Antibody Fv design against Leptotrombidium deliense L-dopachrome isomerase

Target, L-dopachrome isomerase (residues unprefixed): MPALEVITNVPKDKIPADLARNLADTVSKLFGRPAAYVCVTIRPDTIISWGGKDAPAALVHISSIGLIDRERNKKASTTLFPLFHKNLGVTADRLFILFHEFTADNWGFKDSDKVNFG

Starting Fv (heavy chain H:, light chain L:, each numbered sequentially): VH: EVQLVESGGGVVQPGRSLRLSCAASGFTFSDYAMHWVRQAPGKGPEWVAVILGKKGTIHSADSVKGRFTISRDNSFNTLYLQMNSLGPEDTAVYYCARDLLRSTEELGNSELAFWGQGTLVTVSS VL: QSVLTQPPSVSGAPGQRVTISCTGSSSNGEEIGNVHWYQQLPGRAPKLLIFDNDDRPSGVPDRFSGSKSGTSASLAITGLQTEDEAYYYCQSFFFLSNKVVFGGGTKVTVL

Predicted starting complex, target first:
């Protein structure tokens, strides 16, 4: 059950219309979970202070039931950093991706008896 | 080098029990989910069961549920399969297999990157 | 109930391209996850050939490639060689049921 939150100072009108869907498909492949179980949010127009510069920046949160570790996080970062550069103009030195691991007990969704909350 | 070596196969009569072992080396055993996969003569592989590395959560195929129990001993780097109430349909080569990626708390995608040589179980009346 | 369906056989001459399909279905409506492919030579254990739809392990020639679209995945072998004659299996993990499922296998024959 991955969730992706993008917080950025990039204006809303410069966010590609298909970015959230493309991010959901990317996260679905990275975590091996159906896209129907991926939630993506993009929060544009956010005030960000980063190194005193007024340039594109983003803070990204990835939350998942399990599947957060060094090797998986490296693959996710290798995949996502170029994607954010291309779509938002955010260079690698102005992007944080924070990884949050949850147990199934700490993740509410539908009737838990019918989903893999292992 | 990752190595997986199955043992304990043999010929048994229907209704009997058998315990398979898989000795693992070359990696941190407790970091990885481990699987048993069987292959009947002339057929494709059939997944049997998985056990998580650290959490120890188990899932198994419906065809073996209640009869087979997967277990592991992380101190001795050994995976086990206890097979009870064996029938002719259980005749197969049994492989142990390891996931490509770490799976301590939750199942990954089950990319079975490493396999043992297999051990033959024959259930013969 | 979750099933991965493959054609029982495909064939090609040396140098040709062959493809193997893998189509998933599940009684609970779950779509297949990432698809993995295995090559099995006679008397040997299966060997991981392609994982996560299109990723190739170190040591696997680039003439092997994979793709996935919706409920269907495909393995392609280009520049077919006599050593490619083997059985090929697809496999996926069905997340909602916690089941690992293999396809029935496809024999590739090199003519």
């Amino acid at each position: 059950m991955p969730a992706l939150e993008v917080i950025t100072n990039v204006p809303k009108d410069k966010i590609p219309a298909d970015l959230a869907r493309n991010l959901a498909d990317t996260v679905s492949k990275l975590f091996g979970r159906p896209a129907a179980y991926v939630c993506v949010t993009i929060r544009p127009d956010t005030i960000i202070s980063w190194g005193g510069k007024d340039a594109p920046a983003a803070l990204v949160h990835i939350s998942s039931i399990g599947l957060i570790d060094r090797e998986r996080n490296k693959k996710a970062s290798t995949t996502l950093f170029p994607l954010f550069h291309k779509n938002l103009g955010v260079t690698a030195d102005r992007l944080f991706i924070l990884f949050h691991e949850f147990t199934a007990d700490n993740w509410g969704f539908k009737d838990s008896d019918k989903v893999n909350f292992g | 080098e990752v190595q997986l070596v199955e043992s304990g196969g043999g010929v048994v009569q229907p209704g009997r029990s058998l315990r398979l072992s898989c000795a693992a080396s070359g990696f941190t055993f407790s970091d990885y989910a481990m699987h048993w996969v069987r292959q009947a003569p002339g057929k494709g592989p059939e997944w049997v069961a998985v056990i998580l590395g650290k959490k120890g959560t188990i899932h198994s195929a419906d065809s073996v549920k209640g009869r087979f129990t997967i277990s592991r001993d992380n101190s001795f780097n050994t995976l086990y399969l206890q097979m009870n109430s064996l029938g002719p349909e259980d005749t197969a080569v049994y492989y142990c297999a390891r996931d490509l990626l770490r799976s301590t708390e939750e199942l990954g995608n089950s990319e079975l990157a490493f396999w043992g040589q297999g051990t033959l179980v024959t259930v013969s009346s | 109930q979750s099933v991965l369906t493959q054609p029982p056989s495909v064939s090609g001459a040396p140098g040709q391209r062959v493809t193997i399909s893998c189509t998933g279905s599940s009684s609970n409506g779950e779509e297949i996850g990432n698809v993995h492919w295995y090559q099995q030579l006679p008397g040997r254990a299966p060997k991981l050939l392609i994982f996560d739809n299109d990723d190739r392990p170190s040591g696997v020639p680039d003439r092997f490639s994979g793709s996935k679209s919706g409920t269907s995945a495909s393995l392609a072998i280009t520049g077919l060689q006599t050593e490619d004659e083997a059985y090929y299996y697809c496999q996926s993990f069905f997340f909602l049921s916690n089941k690992v499922v293999f396809g029935g296998g496809t024999k590739v024959t090199v003519l």

All structures and binding outcomes here are computed predictions, not measurements.

The first mutant changes L:Asn53 to Phe and L:Phe95 to Tyr, and at first pass the model suggests that it helps binding. In CDR-L2, L:Asn53 only grazes Lys29, whereas the Phe ring packs against it, plausibly using the greasy stem of the lysine. In CDR-L3, L:Tyr95 keeps the old contacts with Arg33 and Pro34 but leaves Met1 and Asn116. Either mutation could account for the gain, and both go into the new parent.

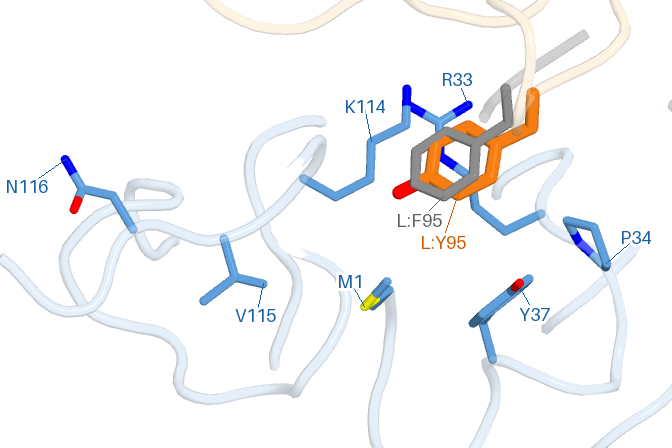
L:Phe95 to Tyr near Met1, Arg33, Pro34 and Tyr37, with the old side chain gray, the new one orange and target residues blue. Only one of the repeated predictions is pictured each time, with dashes for its possible hydrogen bonds; only those that persist from model to model count as bonds in the text.

If H:Glu105 to Tyr, H:Gly108 to Lys, L:Glu31 to Ile and L:Tyr95 to Asp are tested together, the mutant should come out far behind the parent. The model cannot place it reliably, so only the old contacts offer clues. H:Glu105 skims Thr103, L:Glu31 rests on Pro34, and the backbone of H:Gly108 in CDR-H3 hydrogen bonds to Arg33. Lys108 would add bulk and positive charge beside that arginine, while Asp95 removes the ring covering Arg33 and Pro34. Either might be costly.

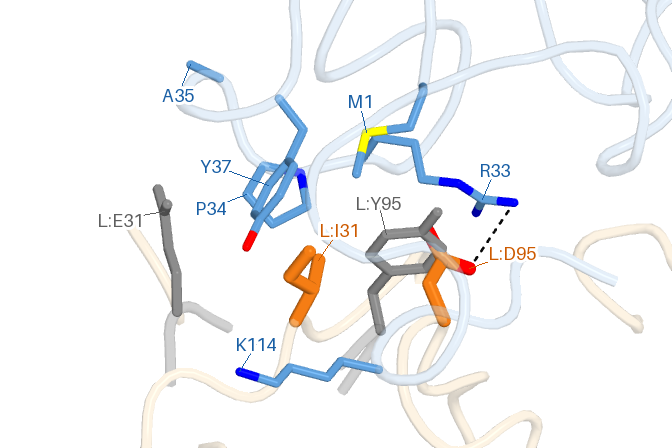
L:Tyr95 to Asp and L:Glu31 to Ile, with Arg33, Pro34 and Tyr37.

Once L:Phe51 to Leu and L:Phe53 to Tyr are in the sequence, predicted affinity is lower. Framework position L:51 brushes Lys75 with either side chain. The clearer change is that L:Tyr53 has no lasting contact with the target, where Phe packs on Lys29. That loss may explain the drop, though the Leu could contribute. The parent keeps both phenylalanines.

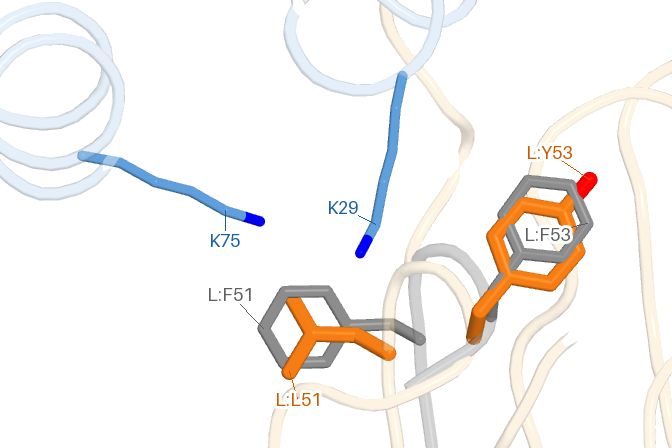
L:Phe53 to Tyr and L:Phe51 to Leu, with Lys29 and Lys75.

Taken as a pair, L:Phe51 to Tyr and L:Asp55 to Glu appear binding-neutral in the model. L:Tyr51 stays at the fringe of Lys75. L:Asp55 forms a salt bridge with that lysine, and the longer Glu only just reaches contact with it. The bridge seems dispensable here, perhaps because the negative charge remains nearby and L:Asp52 also serves Lys75. The parent is unchanged.

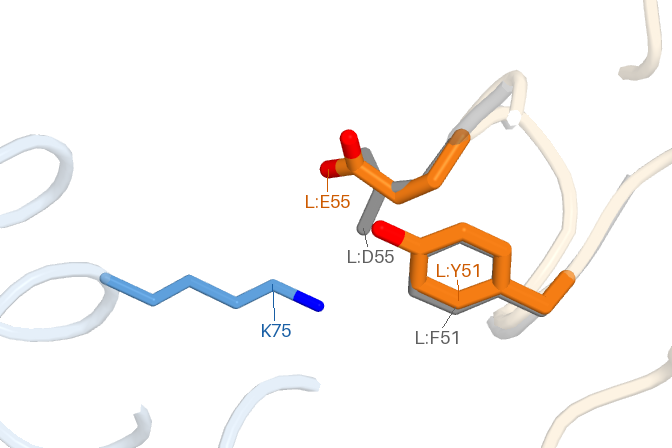
L:Asp55 to Glu and L:Phe51 to Tyr, with Lys75.

Given H:Leu101 to Asp and H:Glu106 to Asp, the mutant is expected to fall far short of the parent in binding. H:Leu101 packs on the helix residues Glu71 and Arg72, and Asp keeps only Arg72. H:Asp106 trades packing on Ile65 and Gly66 for salt bridges with Arg33 and Lys114. Elsewhere, H:Arg102 pairs with Asp69 and H:Asn109 hydrogen bonds to the Gly32 backbone. These new polar contacts apparently fail to repay the lost packing, possibly because charged groups must shed water to form them. Neither mutation is kept.

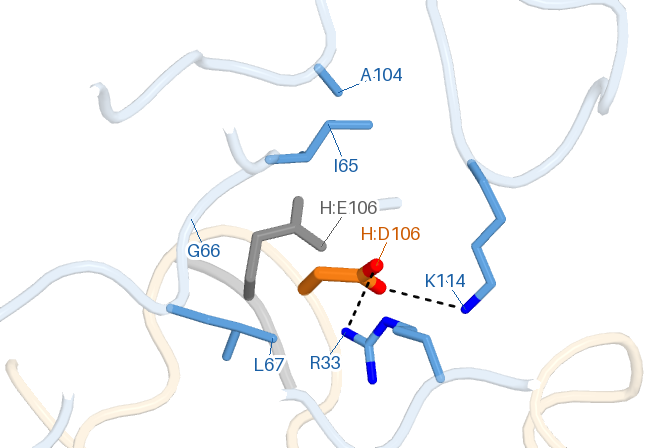
H:Glu106 to Asp, with Arg33, Ile65, Gly66, Leu67 and Lys114.

A first look at H:Asn109 to Asp, L:Asn34 to His, L:Tyr95 to Trp and L:Asn98 to Tyr predicts that the set hurts binding badly. No dependable complex emerges. In the parent, H:Asn109 lies lightly along Leu30 to Arg33, and L:Asn98 has no regular partner. His may disrupt the hydrogen bond from L:Asn34 to the Lys29 backbone, and Trp may be too large for the site on Arg33 and Pro34. The effects cannot be separated, and the set is dropped.

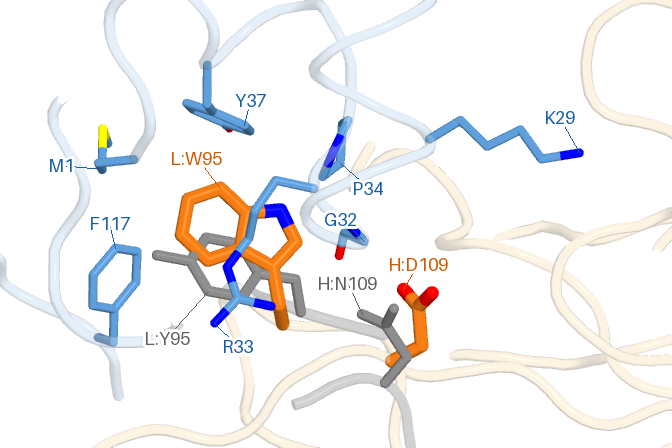
L:Tyr95 to Trp and H:Asn109 to Asp, with Lys29, Gly32, Arg33 and Pro34.

If H:Arg102 to Ile and L:Asp52 to Tyr are tested, the prediction puts the mutant well behind the parent. Its placement on the target is also uncertain. H:Arg102 packs on Asp69 and hydrogen bonds through its backbone to Arg72, while L:Asp52 forms a salt bridge with Lys75. Tyr removes the charge needed for that bridge, and the branched Ile could disturb the loop backbone. The parent stands.

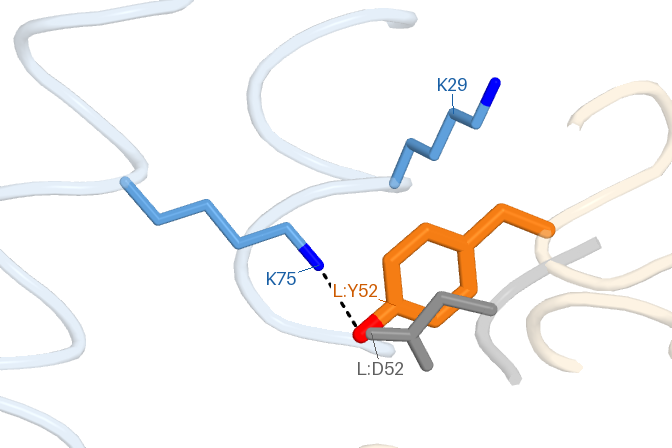
L:Asp52 to Tyr, with Lys29 and Lys75.

With H:Arg102 to Lys and L:Leu96 to Arg in the sequence, computed affinity is higher. H:Lys102 keeps the backbone hydrogen bond to Arg72 but gives up Asp69, and H:Glu106 slips off Gly66. L:Leu96 packs on Tyr37, whereas Arg reaches toward the target's C-terminal stretch, hydrogen bonding to Ser112 and forming a salt bridge and packing contact with Asp113. A long cationic side chain suits that acidic spot and is a plausible source of the gain, although it is not tested alone. This mutant becomes the parent.

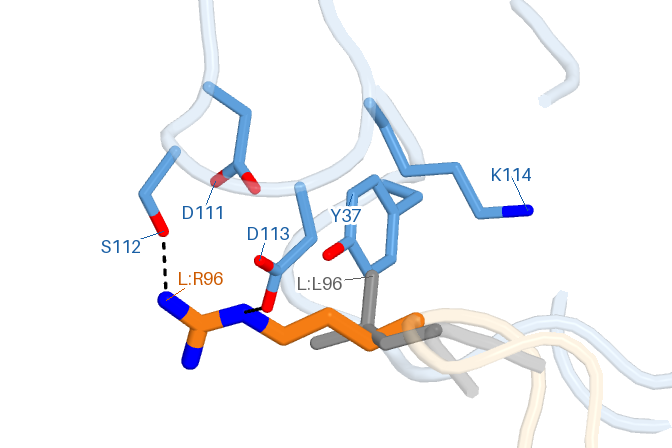
L:Leu96 to Arg, with Tyr37, Ser112 and Asp113.

Taken together, H:Lys55 to His and H:Leu101 to Ile appear to disfavor binding in the model. CDR-H2 loses its faint contact with Ala104. H:Ile101 still packs on Arg72 but misses Glu71, as Asp did earlier. Since Ile is as hydrophobic as Leu, shape may matter here, with Leu branching farther out and spanning both residues. Neither mutation is carried forward.

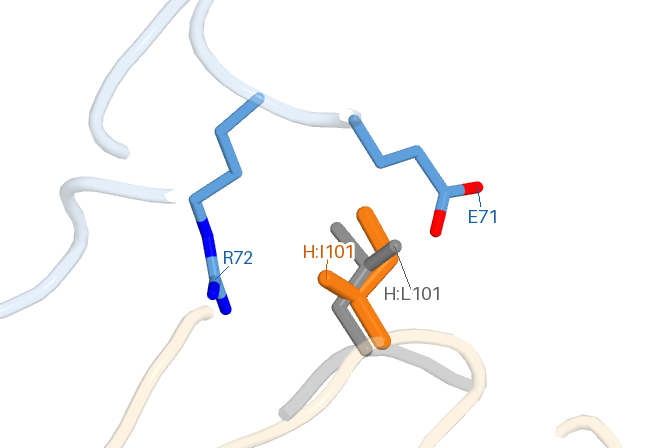
H:Leu101 to Ile, with Glu71 and Arg72.

Given H:Leu107 to Gly and L:Tyr95 to Leu, binding is expected to be much weaker than the parent's. The model finds no trustworthy arrangement. H:Leu107 hydrogen bonds to Arg33 through its backbone, which Gly could also do, but the added flexibility may unsettle the loop. In this parent L:Tyr95 covers Arg33, Pro34, Tyr37 and Lys114, with a backbone hydrogen bond to the last, and Leu probably cannot match so broad a face. The parent is retained.

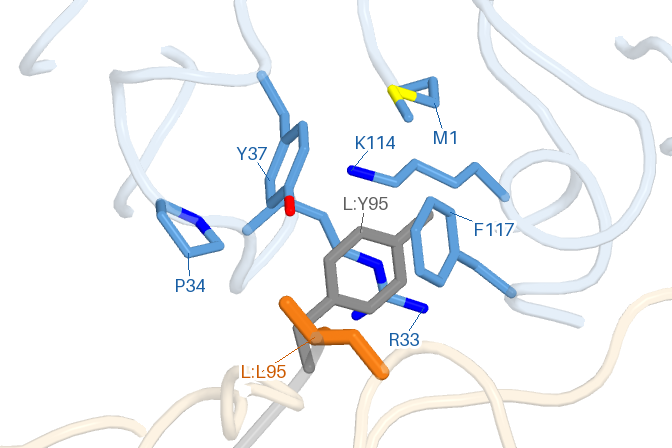
L:Tyr95 to Leu, with Arg33, Pro34, Tyr37 and Lys114.

On a quick pass, H:Gly108 to Ala with L:Asp54 to Gln is predicted to hurt binding severely. H:Ala108 loses the backbone hydrogen bond to Arg33 and merely grazes Arg33, Leu67 and Arg72, suggesting that even a methyl group may shift the loop. Neutral L:Gln54 cannot keep the salt bridge with Lys29. H:Glu106 gains a bridge to Arg33 but leaves Ile65. Both mutations remove a specific interaction, so either could be responsible, and both are discarded.

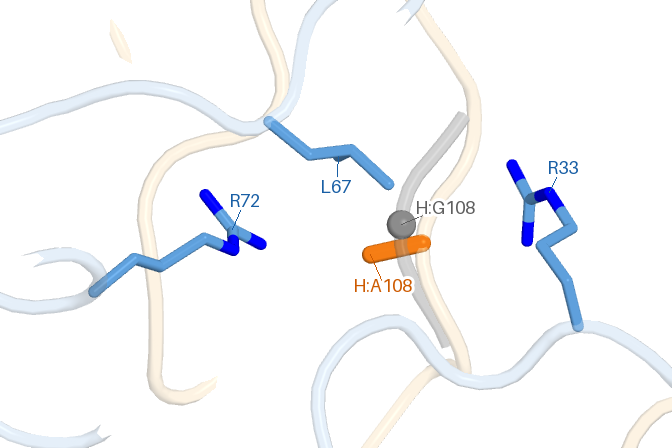
H:Gly108 to Ala, with Arg33, Leu67 and Arg72.

If H:Leu100 to Gln, H:Asn109 to Ser, L:Glu30 to Val and L:Ile32 to Val are tested together, the mutant should come out ahead of the parent. The mutated residues' own contacts do little to explain this. H:100, L:30 and L:32 have no persistent target contact before or after, and H:Ser109 still skims Phe31 and Gly32 while leaving Arg33. However, H:Glu106 gains a salt bridge with Arg33 and packing on Leu67, so the loop may sit better. All four mutations join the parent.

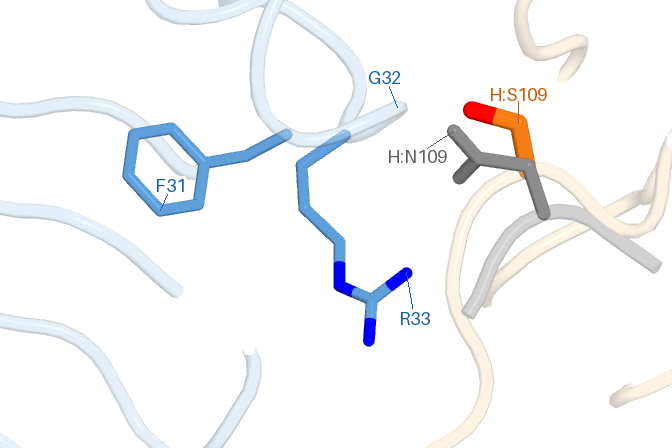
H:Asn109 to Ser, with Phe31, Gly32 and Arg33.

Once L:Phe93 to Val and L:Tyr95 to Asn are introduced, predicted affinity is far lower. L:Val93 loses a light touch on Arg33. L:Asn95 hydrogen bonds to Arg33 and keeps Pro34, but no longer packs on Arg33 or Tyr37. The heavy chain shifts too: H:Thr104 packs on Leu67 and bonds to its backbone, while H:Glu106 loses Arg33 and Leu67, and H:Gly108 loses its hydrogen bond. The light-chain rings may therefore help hold Arg33 where CDR-H3 can engage it. Both stay in the parent.

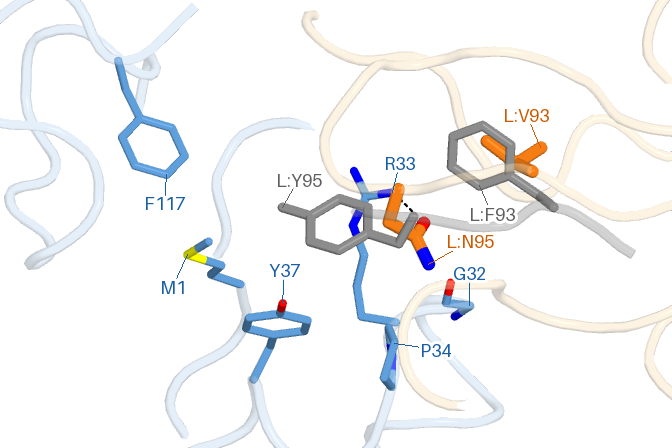
L:Tyr95 to Asn and L:Phe93 to Val, with Arg33, Pro34 and Tyr37.

As a pair, L:Val30 to Tyr and L:Phe93 to Trp appear to disfavor modelled binding strongly. Both add contact, with L:Tyr30 reaching Ala36 and Tyr37 from CDR-L1 and L:Trp93 packing on Arg33. Yet the H:Gly108 backbone again loses Arg33. The extra bulk may displace the arginine or the binder at a cost exceeding the new packing. The pair is not kept.

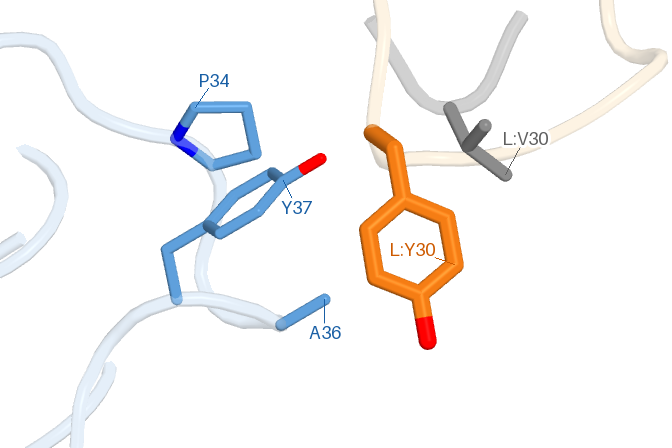
L:Val30 to Tyr, with Pro34, Ala36 and Tyr37 and the old binder laid onto the new pose.

Given H:Gly108 to Ser, H:Ser109 to Thr, L:Asn34 to Thr and L:Phe51 to Leu, the mutant is expected to bind far less well than the parent. H:Ser108 bonds to the Phe31 backbone and packs on Leu67, in place of the glycine's bond to Arg33. L:Thr34 loses the hydrogen bond to the Lys29 backbone and, like H:Thr109, only brushes Gly32. L:Leu51 drifts from Lys75, while L:Arg96 gains a hydrogen bond to Tyr37. The original bonds to Arg33 and Lys29 seem worth more than their replacements, and the parent remains.

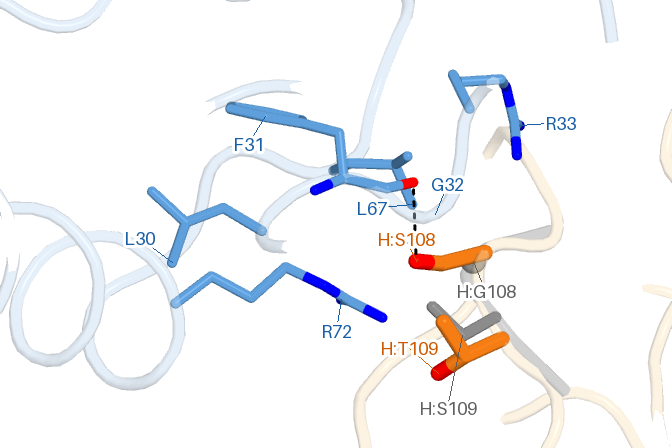
H:Gly108 to Ser and H:Ser109 to Thr, with Phe31, Gly32, Arg33 and Leu67.

A quick look at H:Ser109 to Arg with L:Tyr95 to Gly predicts a large loss of binding. The model cannot settle on a complex. Arg would put a long, positive side chain beside Phe31 and Gly32, near the target's own Arg33, and Gly strips away the ring that covers Arg33, Pro34 and Tyr37. Either is a plausible cause, and neither is kept.

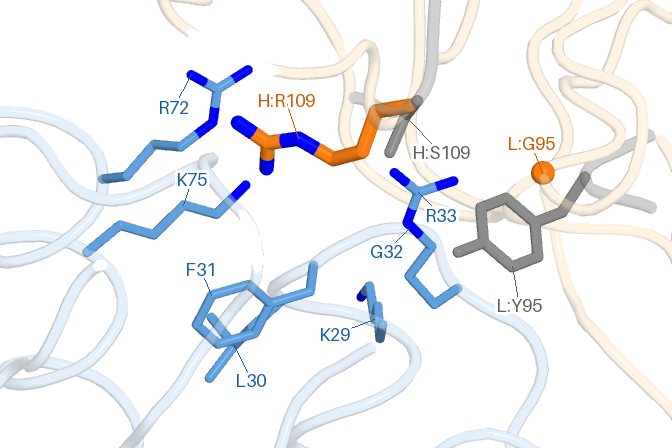
H:Ser109 to Arg and L:Tyr95 to Gly, with Phe31, Gly32 and Arg33.

The best design overall is the standing parent, with a confidently modelled interface and much better predicted binding than the start. It carries H:Gln100, H:Lys102, H:Ser109, L:Val30, L:Val32, L:Phe53, L:Tyr95 and L:Arg96.

Final Fv: VH: EVQLVESGGGVVQPGRSLRLSCAASGFTFSDYAMHWVRQAPGKGPEWVAVILGKKGTIHSADSVKGRFTISRDNSFNTLYLQMNSLGPEDTAVYYCARDQLKSTEELGSSELAFWGQGTLVTVSS VL: QSVLTQPPSVSGAPGQRVTISCTGSSSNGVEVGNVHWYQQLPGRAPKLLIFDFDDRPSGVPDRFSGSKSGTSASLAITGLQTEDEAYYYCQSFFYRSNKVVFGGGTKVTVL

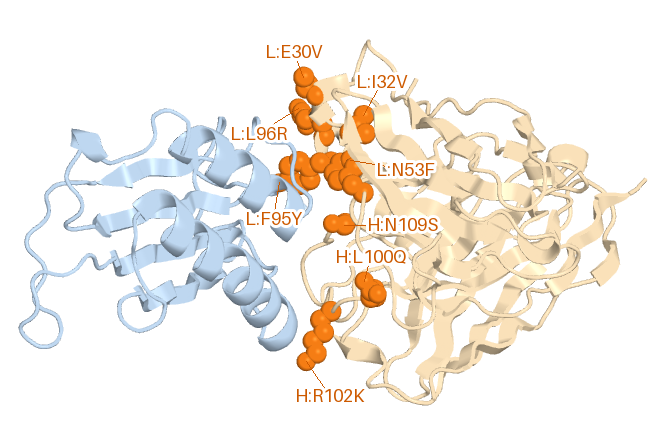
The final complex, with the target pale blue, the binder pale orange and side chains that differ from the start as orange spheres.

The predictions favor a binder organized around Arg33, with backbone hydrogen bonds from H:Leu107 and H:Gly108, a salt bridge from H:Glu106 and the ring of L:Tyr95 against it. Glu at H:106 also reaches Ile65 and Leu67, and Tyr at L:95 extends over Pro34 and Tyr37. On the helix bearing Arg72, they favor Leu at H:101 and an intact backbone bond from H:102. The lysines call for acidic partners, L:Asp54 for Lys29 and L:Asp52 and L:Asp55 for Lys75, though Glu seems tolerated at L:55. L:Asn34 supplies a hydrogen bond to the Lys29 backbone. L:Phe53 and L:Arg96 arrive in improved mutants, but their contacts are not among the main ones in the final model.

The predictions argue against any side chain at H:108, a bulky residue at H:109, resizing L:Phe93, exchanging L:Tyr95 for a non-aromatic residue or Trp, and removing the charge at L:52 or L:54. Each warning rests on combined mutations, so none is isolated. Across these mutants, new contacts tend not to pay in the model when they cost existing packing or the backbone bonds to Arg33.